Design review of a minibinder against a PIN domain-containing protein

The starting design is an 83-residue helical minibinder that rests its first and fourth helices against a PIN domain-containing protein from Candidatus Gottesmanbacteria. All structures and binding outcomes described here are computed predictions, not measured results.

Target sequence: MRYLLDTSIIIDLLRNEETVRKFIADHMEDEIITSCICQAEVAAGIYHSKTDDISKRKKQTDEIFSSFFQVSEFDSSQADIFGRIKADLAENGQLIEDMDILIAAACISNNAILVTGNLKHFDRVKNLQIFPL

Starting binder sequence: KILKTIKFPIVILALFILDNNGDDDDGDDDIDFLFDLFESGASTDEVMKKIMKKNPKITDEDKEFLYKFIKQFVEIIKKERKQ

Modelled complex:
Amino acid sequence: MRYLLDTSIIIDLLRNEETVRKFIADHMEDEIITSCICQAEVAAGIYHSKTDDISKRKKQTDEIFSSFFQVSEFDSSQADIFGRIKADLAENGQLIEDMDILIAAACISNNAILVTGNLKHFDRVKNLQIFPL
Amino acid sequence: KILKTIKFPIVILALFILDNNGDDDDGDDDIDFLFDLFESGASTDEVMKKIMKKNPKITDEDKEFLYKFIKQFVEIIKKERKQ
Repeated sequence: MRYLLDTSIIIDLLRNEETVRKFIADHMEDEIITSCICQAEVAAGIYHSKTDDISKRKKQTDEIFSSFFQVSEFDSSQADIFGRIKADLAENGQLIEDMDILIAAACISNNAILVTGNLKHFDRVKNLQIFPL
Repeated sequence: KILKTIKFPIVILALFILDNNGDDDDGDDDIDFLFDLFESGASTDEVMKKIMKKNPKITDEDKEFLYKFIKQFVEIIKKERKQ
């Protein structure tokens, strides 16, 4: 199986949340990936947090991101999928944040199951498989 | 392929279970230690003994989680080494 961790799950991992650790222990033979979009959101959170220990958190996050089976890069295929999702959600009056649409596009492009704590955000996206935590 | 798959769980083990009070210890050292130890063909008990010796501050709660985690790693590596 291939699972894509969204930004909220990575943040919970950085906080050493038990639920995320148990997910990882249950899925050790699965391909655990993320998106560069999630990486950007995590990076933004580090510099916003006003902690004195930015360099230590940066090192920790760099280790985690280098350890994923893959960090999916944004490409023209994901751009096309983004456009289709956004148009569909706009037509139905169900828009979500663009960053979430980009993450969903990465999942669909990689044929991955999205792992998220935000089921309400993503259950509107057609053809997206979701593993809620 | 399997070694690439287990890299993420190993890094999580090193950073959040082994490096609780590593005195700004570099998680890379723990990661390399774990990879070498698993590749040596050590048993679950042998791996646990060496980890506990290196990391004496591990709590009883983390010890139980660590054992289950280590057992899975040993089984995955053993399975990978079969003909």

On binder helix 1, Phe8 sits among target Leu5, Leu13, Ile24, Ile32 and Phe68 and shares a backbone hydrogen bond with target Ser67. Binder Ile12, Leu15 and Phe16 extend this nonpolar face across target Leu13, Leu14 and Ile64. On binder helix 4, Phe65, Phe69, Phe73 and Ile76 cover the target stretch from Arg21 to Glu29, and salt bridges line the edges. Each mutant carries replacements in the binder and is built from, and compared with, the best design so far, called the incumbent. Its replacements are kept only if the calculation favors it.

The first mutant combines Lys7→Leu, Ile12→Val and Phe69→Lys, and the modelled interaction gets much weaker. No reliable bound structure emerges, so only the old contacts offer clues. Binder Phe69 lies against target Ile24, Ala25 and Met28, where a charged lysine would plausibly be costly, though the other replacements may share the blame.

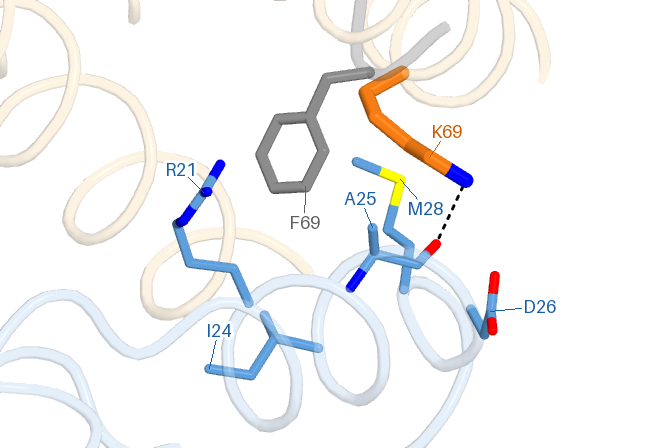
Phe69→Lys beside target Ile24, Ala25 and Met28, with the old side chain in gray, the new one in orange and target residues in blue. Here and below, any dashes link polar atoms that lie close in one sampled model; a bond that most other predictions lack is treated as absent in the text.

Phe8→Tyr with Ile17→Met is disfavored by the calculation. The binder's placement becomes uncertain. Its Ile17 only grazes target Arg21, whereas its Phe8 is surrounded by nonpolar side chains, so tyrosine's added hydroxyl is the likelier difficulty.

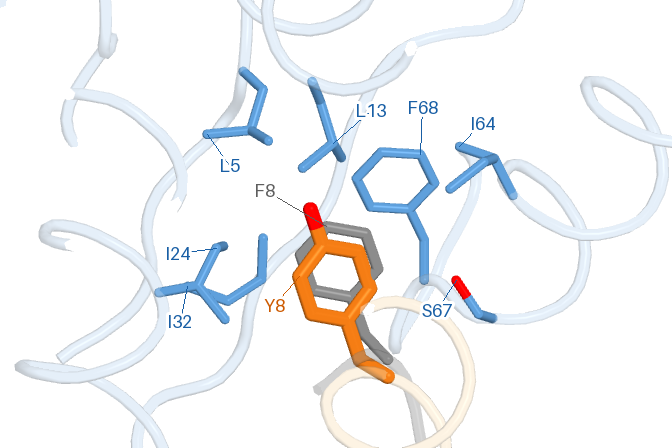
Phe8→Tyr among target Leu5, Leu13, Ile24, Ile32 and Phe68.

Leu15→Phe alone leaves the modelled interaction about the same. The ring keeps leucine's contact with target Ile64 and reaches target Glu63, while binder Val11 and Ile12 also settle against that isoleucine. The extra contacts bring no evident benefit, and leucine stays.

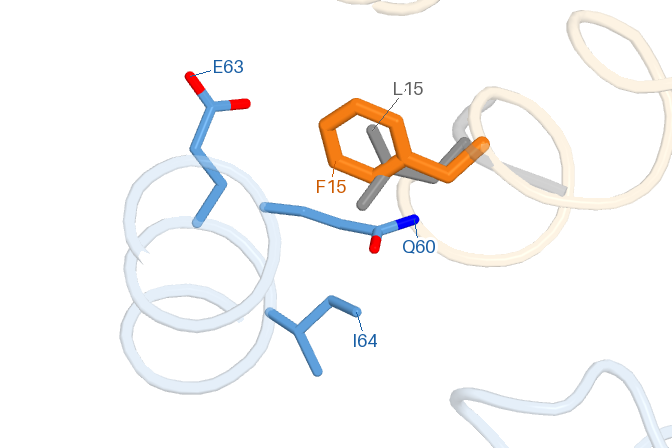
Leu15→Phe near target Gln60, Glu63 and Ile64.

With Ile6→Thr, Phe16→Tyr and Ile31→Asn, the modelled interaction weakens. There is no dependable structure to inspect. Both binder isoleucines scarcely reach the target, while Phe16 lies against target Leu13, Leu14, Asn16, Gln60 and Ile64. All three replacements add polarity, which could disturb either that patch or the binder's own fold.

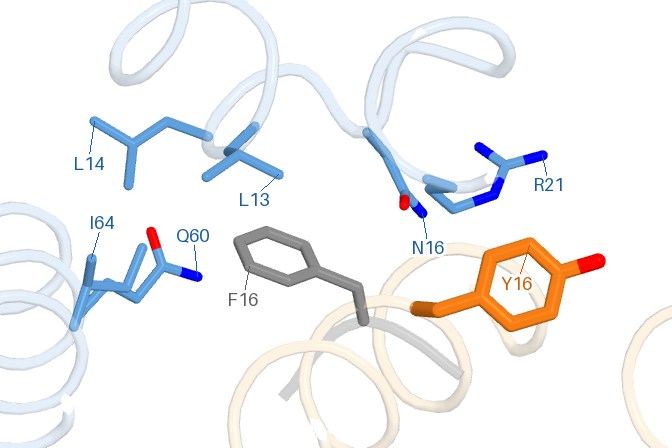
Phe16→Tyr with target Leu13, Leu14, Asn16, Gln60 and Ile64.

Pairing Phe8→Thr with Pro9→Trp is strongly disfavored, and the calculation cannot place the binder with confidence. Threonine is probably too small and polar to fill the space around binder Phe8. Tryptophan may also crowd target Ile24 and Met28, which the compact proline touches.

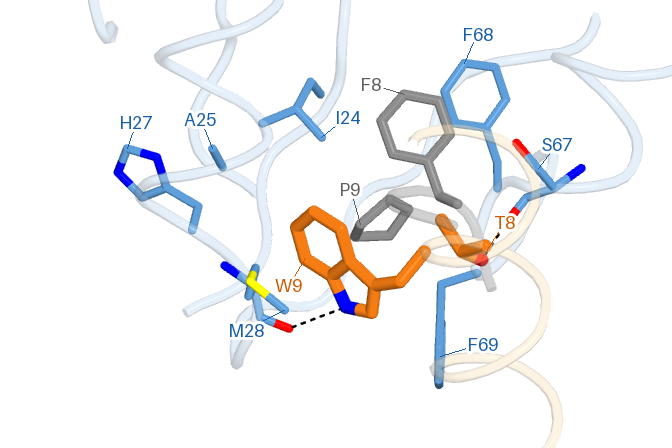
Phe8→Thr and Pro9→Trp near target Ile24, Met28, Ser67 and Phe68.

Lys7→Gln, Asp26→Thr and Ile76→Glu together give a weaker modelled interaction. Glutamine loses lysine's hydrogen bond to the backbone of target Ser66, and binder position 26 has no lasting contact in either form. At binder position 76, glutamate gives up the packing against target Met28 and puts a negative charge beside target Glu29. Repulsion and lost contacts could both contribute.

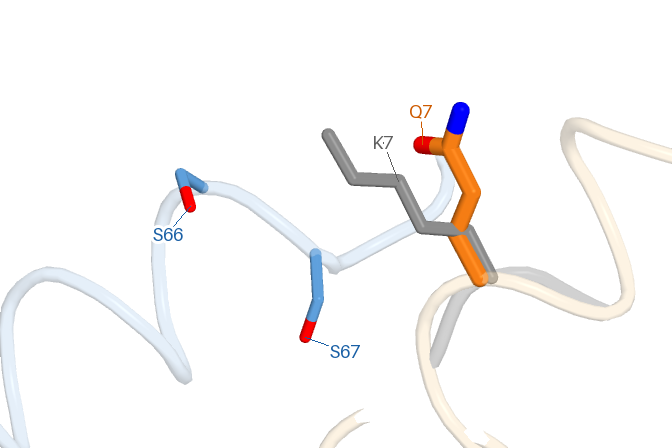
Lys7→Gln beside target Ser66 and Ser67.

When Phe16→Met, Ile17→Arg and Ile76→Val are combined, the modelled interaction becomes far weaker. The new geometry is unresolved, but the old one suggests several costs: a ring is removed from target Leu13 and Leu14, a positive charge arrives near target Arg21, and a shorter side chain faces target Met28.

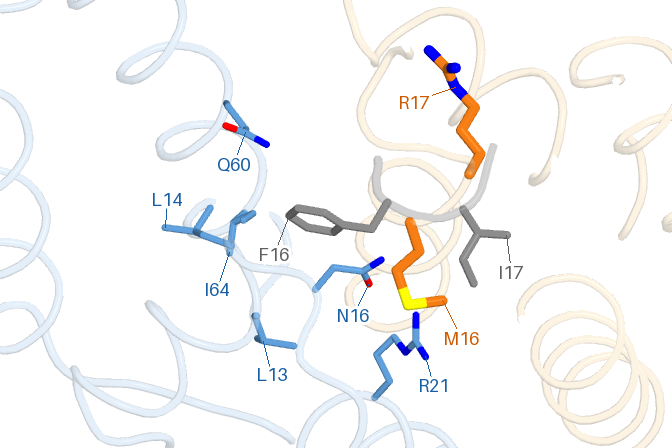
Phe16→Met and Ile17→Arg near target Leu13, Leu14, Arg21 and Ile64.

Asp28→Gly with Phe65→Leu makes no appreciable difference to the calculation. Glycine removes a negative charge close to target Glu63, while leucine holds on to target Arg21 but loses target Ala25. A gain and a loss may cancel, or neither may matter much. Neither replacement is kept.

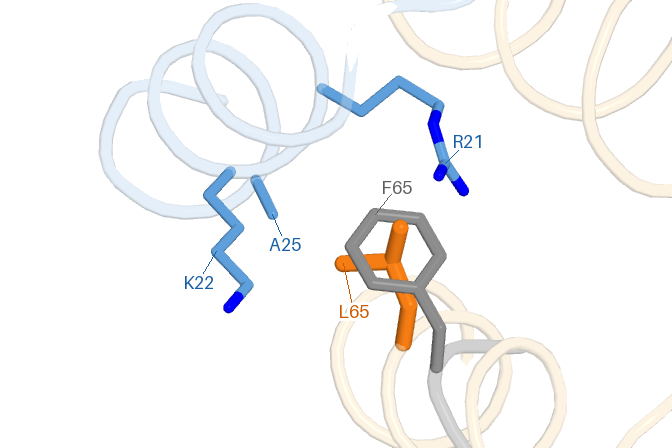
Phe65→Leu beside target Arg21, Lys22 and Ala25.

The mutant carrying Lys1→Asn, Lys7→Leu and Phe8→Met is heavily disfavored by the calculation. It yields no trustworthy complex. Binder Lys1 is peripheral, so suspicion falls on the other two: leucine's side chain cannot hydrogen bond to target Ser66, and flexible methionine may fill the nonpolar pocket less well than a flat ring.

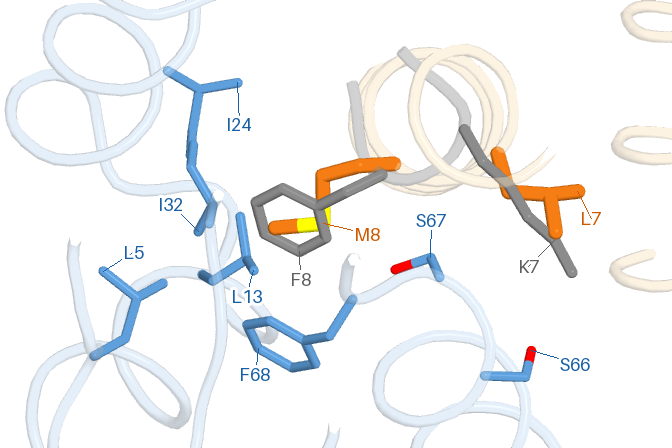
Phe8→Met and Lys7→Leu with target Leu13, Ile24, Ser66, Ser67 and Phe68.

Val11→Pro plus Phe69→Tyr greatly weakens the modelled interaction. The binding arrangement is again uncertain. Binder Val11 touches target Ser67 from within helix 1, where proline would remove a helical hydrogen bond and could bend the backbone. That possibility prevents a separate verdict on tyrosine.

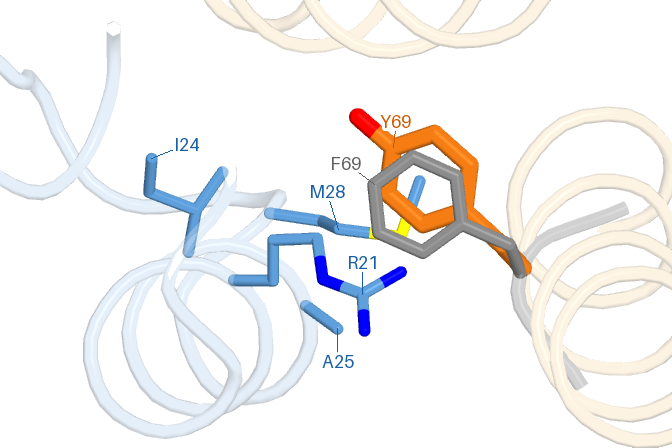
Phe69→Tyr near target Arg21, Ile24, Ala25 and Met28.

Gln72→Asn by itself is essentially neutral in the calculation. The shorter amide still hydrogen bonds to the backbone of target Ala25 and lies against target Met28, so either length appears to serve. The incumbent keeps glutamine.

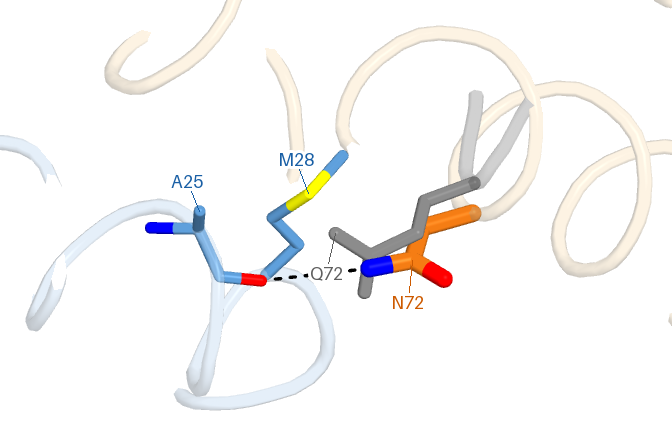
Gln72→Asn beside target Ala25 and Met28.

For Lys4→Met, Thr5→Tyr and Gln72→Met, the result is a weaker modelled interaction, with no well-defined placement. In the incumbent, Lys4 touches the target's Phe69, and Thr5 meets target Glu29 and Asp30. Tyrosine may be too bulky there, and methionine cannot reproduce the amide's hydrogen bond to target Ala25, but these effects are not separated.

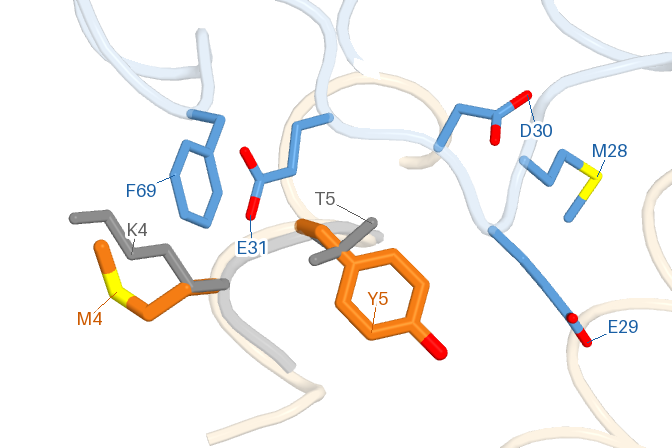
Thr5→Tyr and Lys4→Met near target Glu29, Asp30 and Phe69.

Phe8→Tyr, now on its own, makes the modelled interaction much weaker. One added hydroxyl is enough to leave the binder without a reliable placement, presumably because the nonpolar pocket offers it neither room nor a hydrogen-bonding partner. The known contacts do not explain why the earlier pairing with Ile17→Met suffers less.

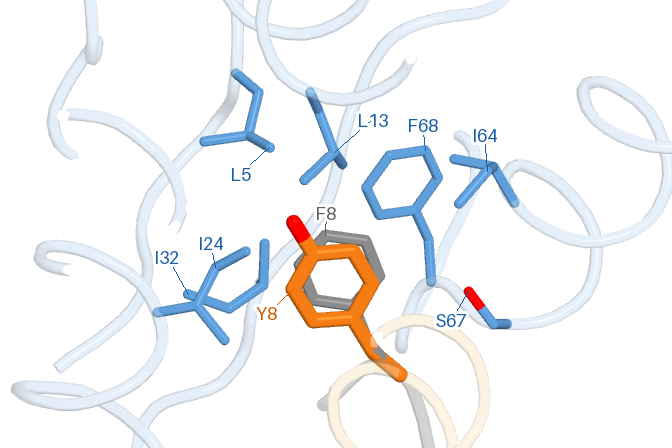
Phe8→Tyr with target Leu13, Ile24, Ile32, Ser67 and Phe68.

Phe69→Trp, also on its own, makes the modelled interaction stronger. The larger ring retains target Ile24, Ala25 and Met28 and extends to target Arg21. Binder Asp62 loses its salt bridge to that arginine, and binder Phe65 leaves target Ala25, but broader aromatic coverage of the target helix seems to outweigh both losses. This mutant becomes the incumbent.

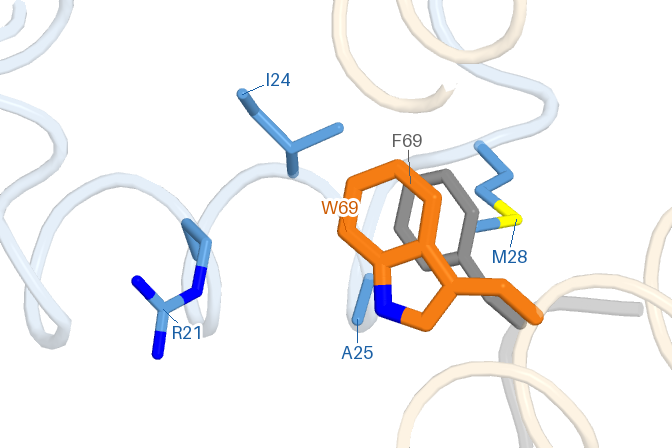
Phe69→Trp against target Arg21, Ile24, Ala25 and Met28.

Adding Lys1→Glu, Lys7→Arg and Ile12→Val is favored by the calculation. Glutamate makes no persistent target contact, and arginine stays against target Ser67 without lysine's hydrogen bond to target Ser66. Valine keeps target Leu13 and Ile24, but binder positions 12 and 16 both lose the contact with target Ile64 that they have in the incumbent. These are mostly losses, so the contacts do not account for the gain. All three replacements are carried forward.

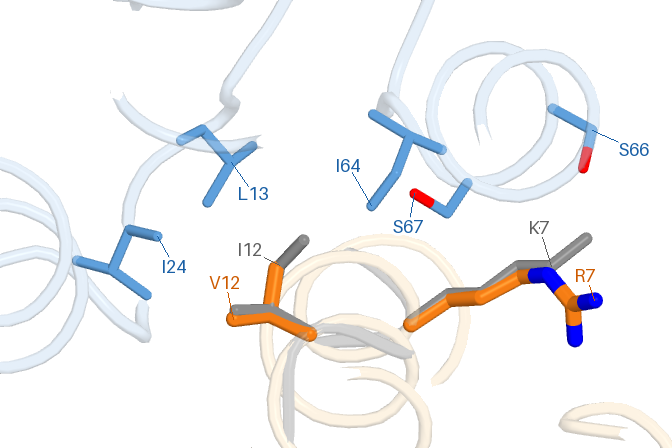
Ile12→Val and Lys7→Arg near target Leu13, Ile24, Ile64, Ser66 and Ser67.

Adding Thr5→Ser, Ile6→Phe and Phe65→Leu weakens the modelled interaction. Binder position 5 shifts from target Glu29 to target Phe69, the new ring at position 6 hardly meets target Met28, and leucine only brushes target Arg21. New hydrogen bonds from binder Lys4 and Phe16 evidently do not compensate. Since Phe65→Leu is tolerated in an earlier combination, it cannot simply be blamed here. The incumbent stands.

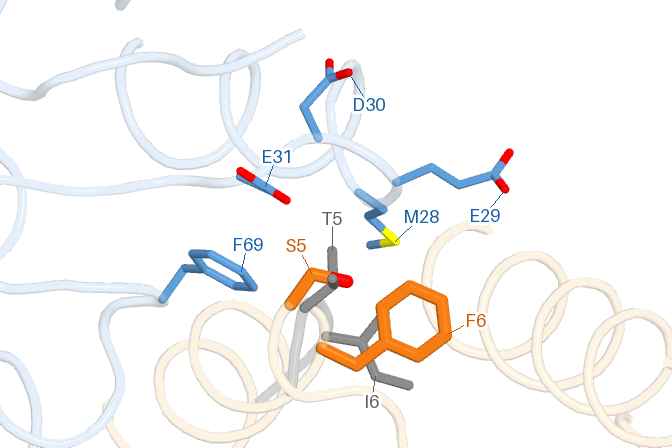
Thr5→Ser and Ile6→Phe near target Met28, Glu29 and Phe69.

With Val12→Phe and Ile76→Leu, the modelled interaction gets stronger. Phenylalanine keeps target Leu13 and Ile24 and reaches target Asn16 and Arg21, while leucine preserves the contacts with target Met28 and Glu29. Elsewhere, binder Phe8 and Phe16 gain target Ile64, and binder Asp26 forms a salt bridge with target Lys59, although binder Pro9 loses target Met28 and binder Leu15 loses target Glu63. Fuller packing by the new ring is a plausible cause, but neither replacement is tested alone. Both enter the incumbent.

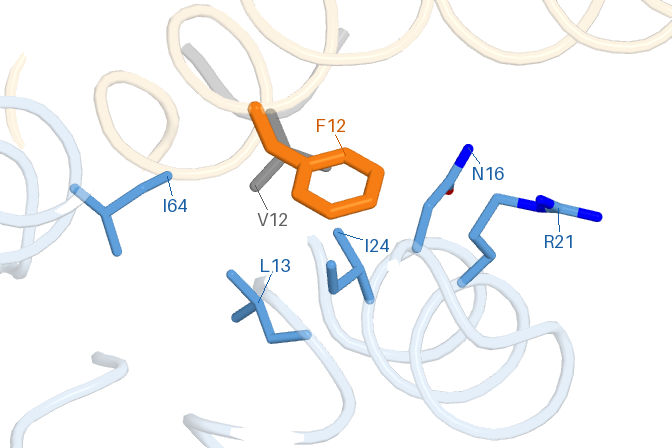
Val12→Phe among target Leu13, Asn16, Arg21 and Ile24.

The reversion Arg7→Lys comes out about level in the calculation. Either side chain rests on target Ser67. The salt bridge from binder Asp26 to target Lys59 disappears, suggesting that neither it nor arginine specifically is essential. The incumbent retains arginine.

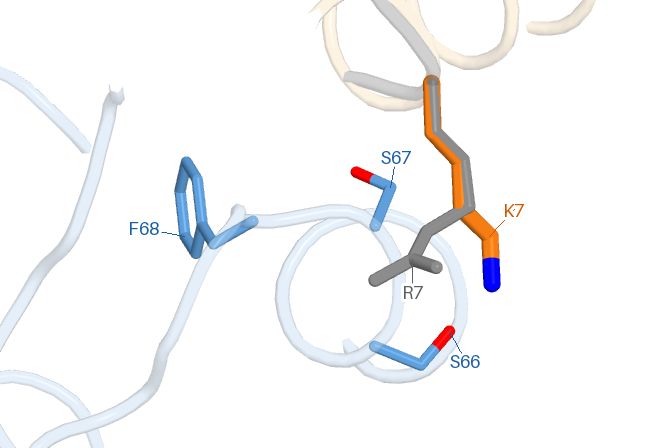
Arg7→Lys beside target Ser66, Ser67 and Phe68.

Glu39→Gly, Gln72→Asn and Phe73→Leu leave the modelled interaction practically unchanged. Binder position 39 has no stable target contact, asparagine keeps the hydrogen bond to target Ala25, and leucine still covers target Met28. Small contacts along the binder's first helix rearrange, and the bridge to target Lys59 again lapses without evident net cost. These replacements are not adopted.

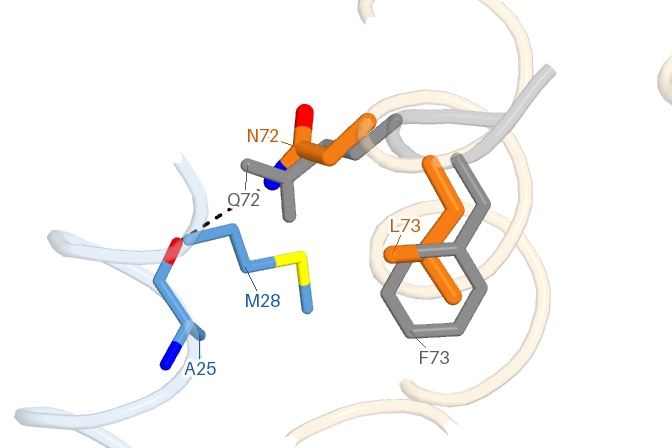
Gln72→Asn and Phe73→Leu beside target Ala25 and Met28.

The best design overall differs from the start by Lys1→Glu, Lys7→Arg, Ile12→Phe, Phe69→Trp and Ile76→Leu. Its modelled interaction is much stronger than that of the starting design, and its interface is predicted with confidence.

Final binder sequence: EILKTIRFPIVFLALFILDNNGDDDDGDDDIDFLFDLFESGASTDEVMKKIMKKNPKITDEDKEFLYKWIKQFVELIKKERKQ

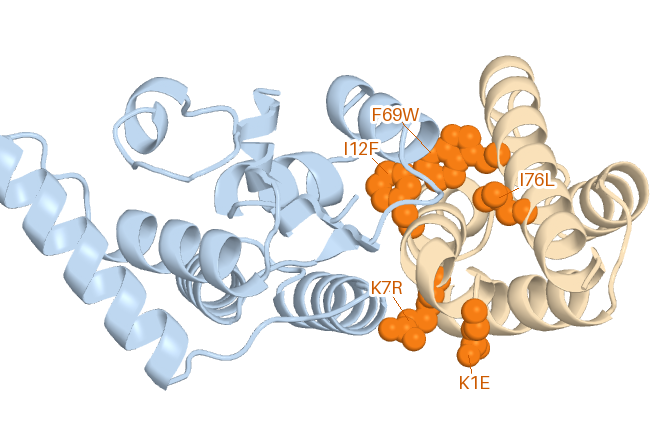
The whole final complex, with the target in pale blue, the binder in pale orange and side chains that differ from the start as orange spheres.

The predictions favor a binder that covers this target's nonpolar surface with aromatic rings from two helices. The clearest preferences, each supported by a single replacement, are phenylalanine over tyrosine at binder position 8, among target Leu13, Ile24, Ile32 and Phe68, and tryptophan over phenylalanine at binder position 69, across target Arg21, Ile24, Ala25 and Met28. Combined replacements give less direct support for phenylalanine at binder positions 12 and 16 and leucine at 76.

Around that core, the calculation accepts lysine or arginine at binder position 7, leucine or phenylalanine at 15 and 73, and either amide at 72 to bond with the backbone of target Ala25. Peripheral salt bridges appear less important than packing. Above all, the predictions argue against disturbing binder Phe8. With less certainty, because other replacements accompany them, they also argue against charged side chains at binder positions 69 and 76 and a proline at position 11.